Tuning a minibinder against phosphoribosyl-ATP pyrophosphatase

The target is phosphoribosyl-ATP pyrophosphatase from Chromobacterium violaceum.

Target sequence: MTPDVLKNIADTLEARREAAPQSSYVASLFHKGEDAILKKVAEEAAETLMASKDKDKLHLVREVADLWFHTMVLLTYHGLRPEDVVMELHRREGISGLDEKASRKPTA

Starting binder sequence: SERLTRAMLRVLAYLFQQMAKGRIYVKDRKKQKQMVKLLVNAAFELQRTGNGKRFLEKVARAFAKYKIPNGEAKVAALKRIVEEAGVNTQ

Here is the predicted structure of the unmutated complex.
Amino acid sequence: MTPDVLKNIADTLEARREAAPQSSYVASLFHKGEDAILKKVAEEAAETLMASKDKDKLHLVREVADLWFHTMVLLTYHGLRPEDVVMELHRREGISGLDEKASRKPTA
Amino acid sequence: SERLTRAMLRVLAYLFQQMAKGRIYVKDRKKQKQMVKLLVNAAFELQRTGNGKRFLEKVARAFAKYKIPNGEAKVAALKRIVEEAGVNTQ
């Protein structure tokens, strides 16, 4: 379920990158450019910090979701996808448990 | 400029630390989002323009508008951070 959700979000974001700015929130954000996206990432990070202090777990989940979403917008702006981050996290798991095999590269 | 980006990052770090410690906080979630937007926008404008005086004025107004405790002391701390980064506040 989680991988399908991330893939569907990424597909939607890629489609909106080329859409008219007034057609959606995300299309507007891509039109405004990188600094607008970075501001949203910073804003959601601040909201996450404050939500943690509220001791309201549902609020914290909502703000973390907003943070994740805007990091995905940033990835899409740079031609990347959430799966690229998942692959990096998976690589770190493999290194901690399979460091010797993860360092082997095929030679051509 | 690399200097202005560093100034922006340092003021954001201070603001985020104050939020994490509960020293910048608004109980009303809609007003809190508005305040956070104003503060983050002011920091990015500082990076874009290099105008330390305008940055401090905007932050002071936000602290007053949202009744943030010890706002003057927080503005003074931010002024020091901006000046230490080499940005004019006059």

Every structure and binding outcome described here is a computational prediction, not a measurement.

Binder K74, in helix 4, has no lasting contact with the target. What does K74L do?

Prediction: Binding is essentially unchanged, and the starting design remains the parent sequence, on which further mutations are made. Leucine also stays clear of the target, which probably explains why exchanging a charge for a hydrophobic group matters little here.

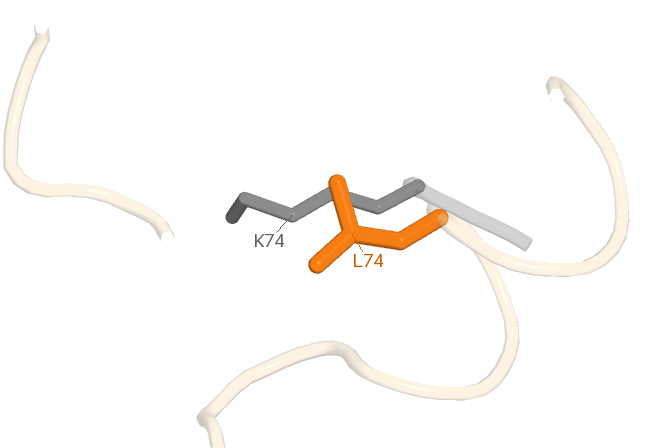
K74L, with the old side chain gray and the new one orange; target residues are blue in close-ups, but none is near enough to appear here. The close-ups each come from a single predicted structure, whose polar contacts are dashed; the text follows the consensus of the predictions, so the two can differ.

In helix 1, binder F16 rests against A42, A46 and L49 of the target. What follows when F16Y adds a hydroxyl to the ring?

Prediction: There is no clear gain or loss, so F16 stays. Tyrosine still touches target A46 and L49, and it hydrogen bonds to the backbone of A42. That bond may only repay the cost of taking the hydroxyl out of water.

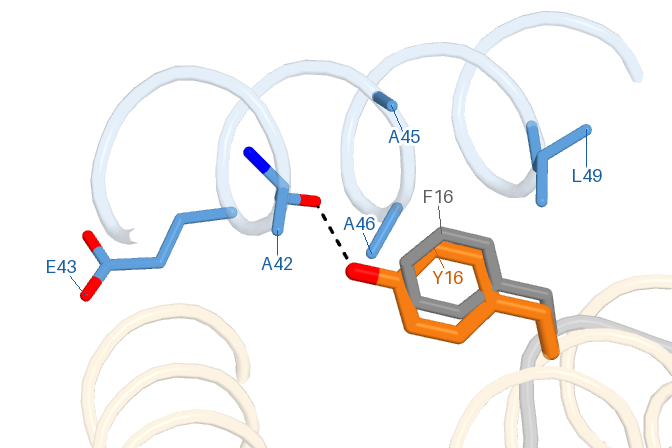
F16Y beside target A42, E43, A45, A46 and L49.

Binder V82, in helix 4, does not engage the target. How does shortening it with V82A turn out?

Prediction: Binding holds about level, and the mutation is not kept. Alanine makes no steady target contact either, and the binder appears to tolerate the smaller side chain.

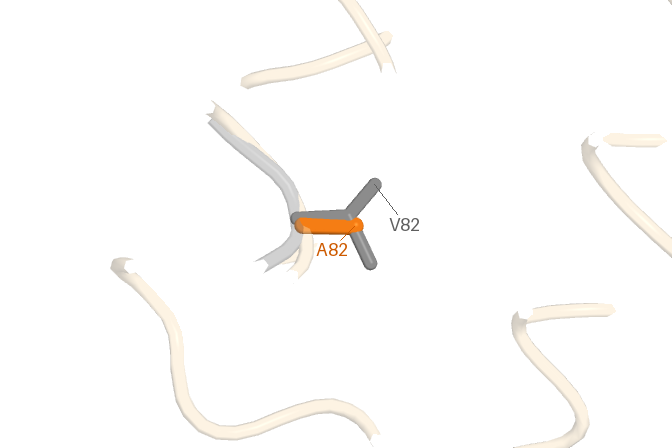
V82A, with no target residue near enough to show.

Binder K37, in helix 2, lies against target E43. Does K37R, which keeps the positive charge, make a difference?

Prediction: Binding is much the same, and the parent sequence stands. Arginine still lies against target E43 but comes near the like charge of target K40. Meanwhile, binder R29 exchanges its salt bridge to target D56 for bridges to E47 and D54 and a hydrogen bond to H59. The favorable and unfavorable changes may roughly cancel.

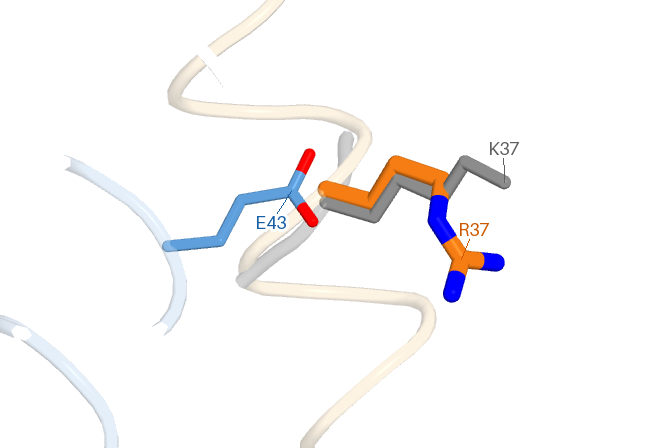
K37R next to target E43.

Binder R29, also in helix 2, forms a salt bridge with target D56 and leans on H59. What happens with R29Y?

Prediction: Binding is reduced, so R29 is retained. Tyrosine touches target D54 and H59 and hydrogen bonds to D54, but the D56 bridge is gone. A positive side chain probably suits this acidic area better than a neutral ring, and a new bridge from binder K33 to target E47 apparently does not compensate.

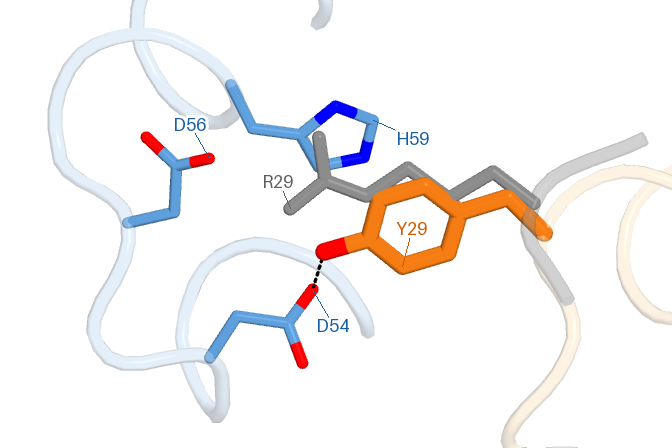
R29Y among target D54, D56 and H59.

F16M puts a flexible chain where the binder's ring meets target A42, A46 and L49. How does this variant fare?

Prediction: It roughly matches the parent sequence, which is left as it is. Methionine reaches target A42 and L49, though not A46. This suggests that the patch needs hydrophobic cover, but not necessarily an aromatic ring.

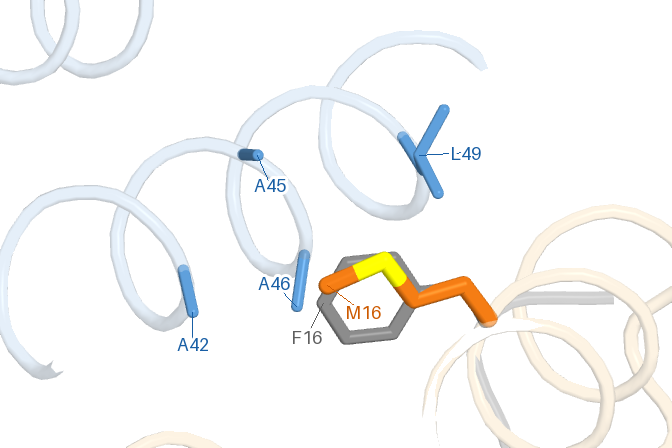
F16M with target A42, A45, A46 and L49.

What if F16W instead enlarges the binder ring that sits on target A42, A46 and L49?

Prediction: The result is a predicted loss, and the variant is set aside. Tryptophan touches the same residues, so its own contacts do not explain the drop. Its bulk may shift the binder, since binder K37 leaves target E43 and binder R29 gains a bridge to target D54.

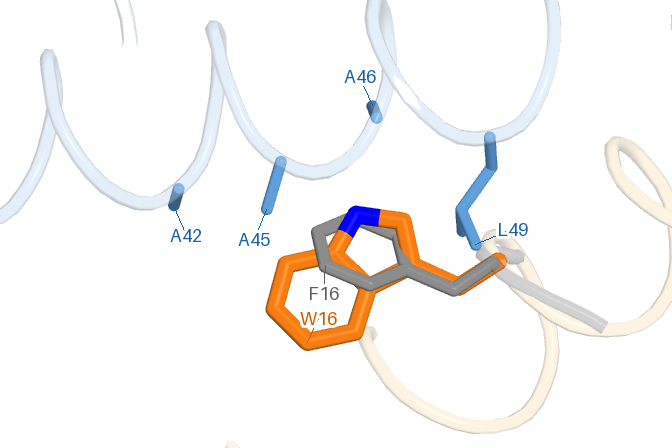
F16W alongside target A42, A45, A46 and L49.

Binder F44, in helix 2, lies against target L38 and K39. What comes of placing a polar amide there with F44Q?

Prediction: Binding is greatly reduced, and F44 stays. The variant cannot be placed on the target with confidence, so there are no new contacts to interpret. Glutamine probably cannot replace the ring's broad nonpolar contact with the leucine and the hydrocarbon part of the lysine.

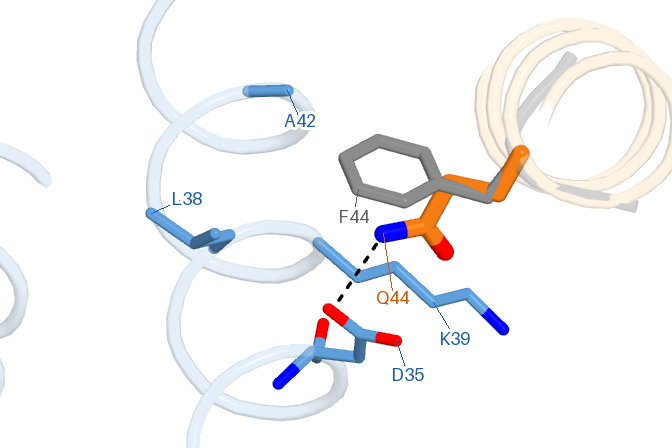
F44Q with target D35, L38, K39 and A42.

F16I offers a branched aliphatic side chain in place of the binder ring touching target A42, A46 and L49. What is the effect?

Prediction: Binding is reduced, and the parent sequence keeps F16. Isoleucine only grazes target L49, while binder R29 comes near the like charge of target R62. Being short and branched close to the backbone, isoleucine likely lacks the reach of phenylalanine, tyrosine or methionine.

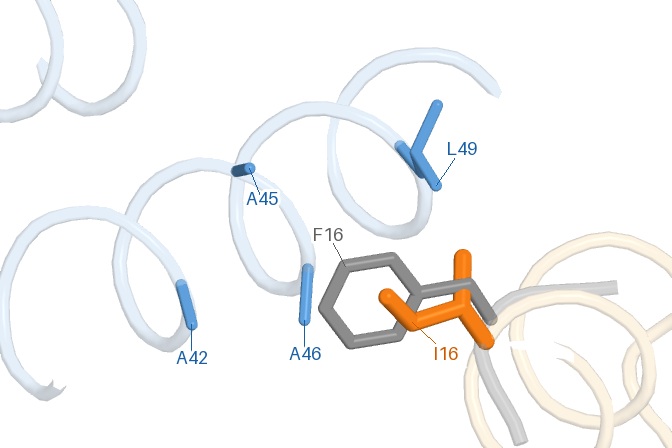
F16I shown with target A42, A45, A46 and L49.

Binder K21 belongs to helix 1 but has no consistent partner on the target. How does K21Y compare?

Prediction: This is a predicted loss, so K21 remains. Tyrosine finds no partner either. Elsewhere, binder V36 and K37 lose touch with target E43, V36 meets target A46, and binder K33 bridges to target E47. The effect may be indirect, as the contacts give no clear cause.

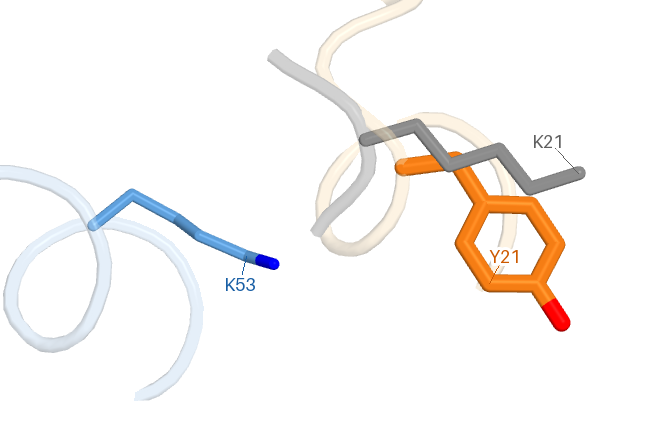
K21Y near target K53.

Binder Q32, in helix 2, hydrogen bonds to target E47 and rests on M50. What does Q32R bring?

Prediction: Binding is improved, and Q32R enters the parent sequence. Arginine keeps the contact with target M50 and trades the E47 hydrogen bond for a salt bridge to D54. Binder M19 also gains contact with target L49, and binder Y25 with target K53. Arginine seems to fit because its hydrocarbon stem can lie on the methionine while its charged tip reaches the aspartate.

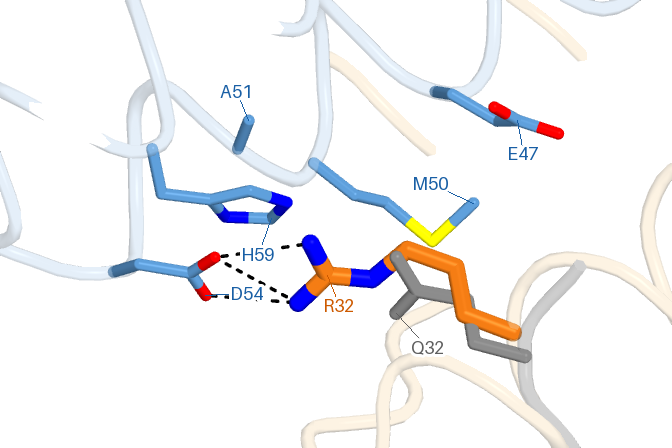
Q32R amid target E47, M50, A51, D54 and H59.

In this parent sequence, the neighboring binder residue K33 forms salt bridges with target E47 and E63. What does K33R do there?

Prediction: Binding is about unchanged, and lysine stays. Arginine touches target E47 without either bridge, while binder K37 gains a bridge to target E43 and approaches the like charge of K40. The new pairing may help offset those lost.

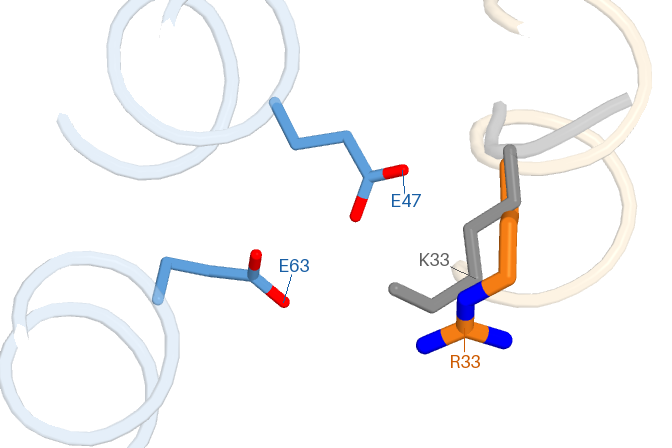
K33R beside target E47 and E63.

Farther along helix 2, binder Q47 makes no sustained contact with the target. What is the outcome of Q47R?

Prediction: The mutation gives a predicted gain and is carried forward, making the parent sequence Q32R+Q47R. The new arginine forms a salt bridge with target D35. Its length and charge probably extend the interface to an acidic group that glutamine leaves unused.

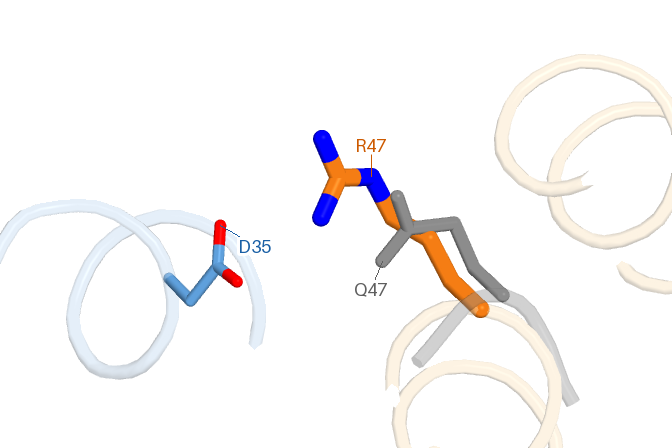
Q47R next to target D35.

Binder R32 lies on target M50 and pairs with D54. How does the design respond to the nonpolar side chain of R32L?

Prediction: Binding is sharply reduced, so R32 is kept. Leucine still touches target M50 but cannot pair with D54, although binder R29 now does. Helix 1 also loses contacts: binder M19 leaves target A46 and L49, and the backbone hydrogen bond from binder A20 to target K53 disappears. The bridge from position 32 may therefore help seat the neighboring helix too.

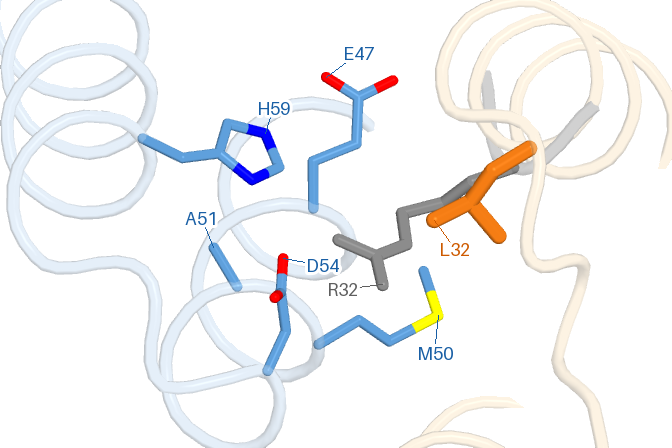
R32L with target E47, M50, A51, D54 and H59.

F44Y adds a hydroxyl to the binder ring that covers target L38 and K39. Where does that leave binding?

Prediction: It is reduced, and the variant is dropped. Tyrosine touches target D35 and K39 but no longer L38, and binder V40 loses contact with target K39 and A42. Accommodating the hydroxyl may draw the ring away from the nonpolar surface.

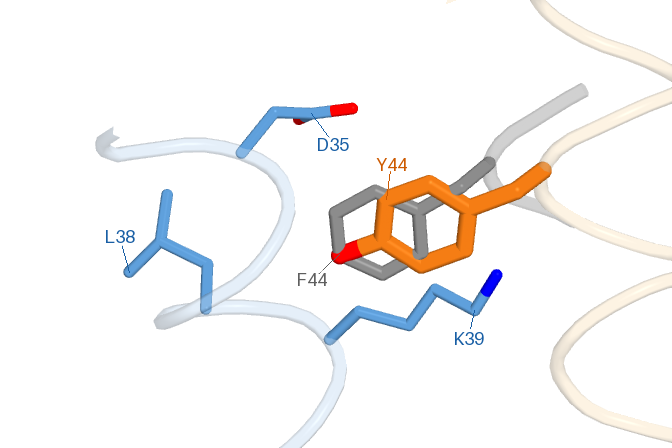
F44Y beside target D35, L38 and K39.

Binder R47 forms a salt bridge with target D35. What happens when R47A shortens it to a methyl group?

Prediction: A predicted loss follows, and R47 stays. Alanine has no steady contact with the target, and binder V40 parts from target A42. Together with the glutamine comparison, this suggests that the bridge to D35 is what makes arginine useful here.

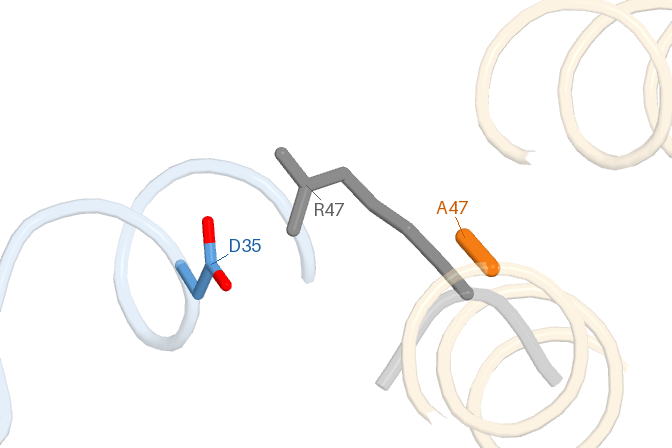
R47A shown with target D35.

With binder F44 still against target L38 and K39, what does the larger ring system of F44W do?

Prediction: Binding is improved, and F44W joins the parent sequence. Tryptophan keeps target L38 and K39, extends to D35 and A42, and hydrogen bonds to D35. The indole likely succeeds by offering a hydrogen bond donor while preserving the nonpolar cover that tyrosine partly gives up. Binder R29 also moves from target H59 to salt bridges with E63 and D66, which may contribute.

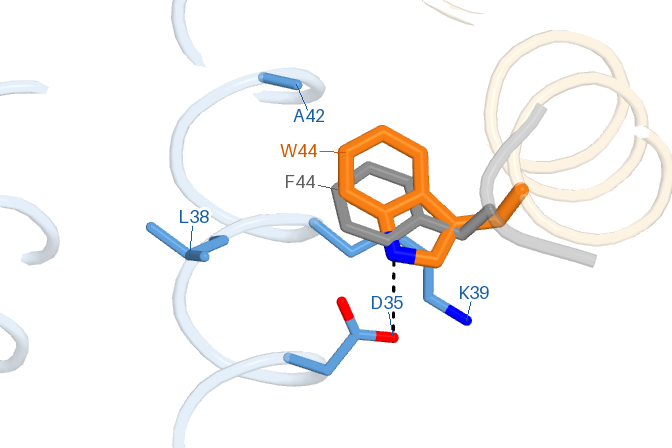
F44W among target D35, L38, K39 and A42.

The best design overall is Q32R+F44W+Q47R, which has a confidently modelled interface and a large predicted gain over the start.

Final binder sequence: SERLTRAMLRVLAYLFQQMAKGRIYVKDRKKRKQMVKLLVNAAWELRRTGNGKRFLEKVARAFAKYKIPNGEAKVAALKRIVEEAGVNTQ

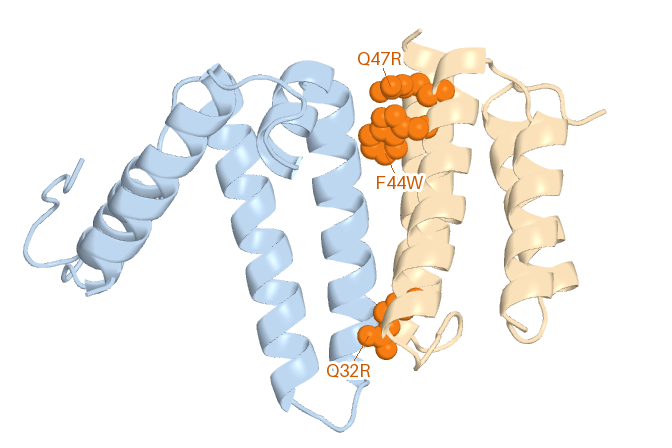
The whole final complex, with the target pale blue, the binder pale orange and the side chains that differ from the start as orange spheres.

For this target, the predictions favor a binder that covers the nonpolar stripe from target L38 to M50 and places positive side chains by the acidic residues around it. Binder helix 2 carries much of the interface. Tryptophan is the best residue tried at position 44, spanning target D35 to A42. Arginine is favored at position 47, where it reaches target D35, and at position 32, where it lies on target M50 and pairs with D54. Position 29 prefers arginine to tyrosine, while positions 33 and 37 accept either lysine or arginine.

On binder helix 1, position 16 favors a largely hydrophobic side chain with enough reach and moderate bulk: phenylalanine, tyrosine or methionine. Binder M19, Y25, M35, V36 and V40 add packing, and A20 and N41 add hydrogen bonds, but no variant tests their preferences.

The predictions weigh most heavily against glutamine at binder position 44 and leucine at 32. They also disfavor tyrosine at 21, 29 or 44, tryptophan or isoleucine at 16, and alanine at 47. The helix 4 mutations tried, which lie away from the target, offer no predicted benefit.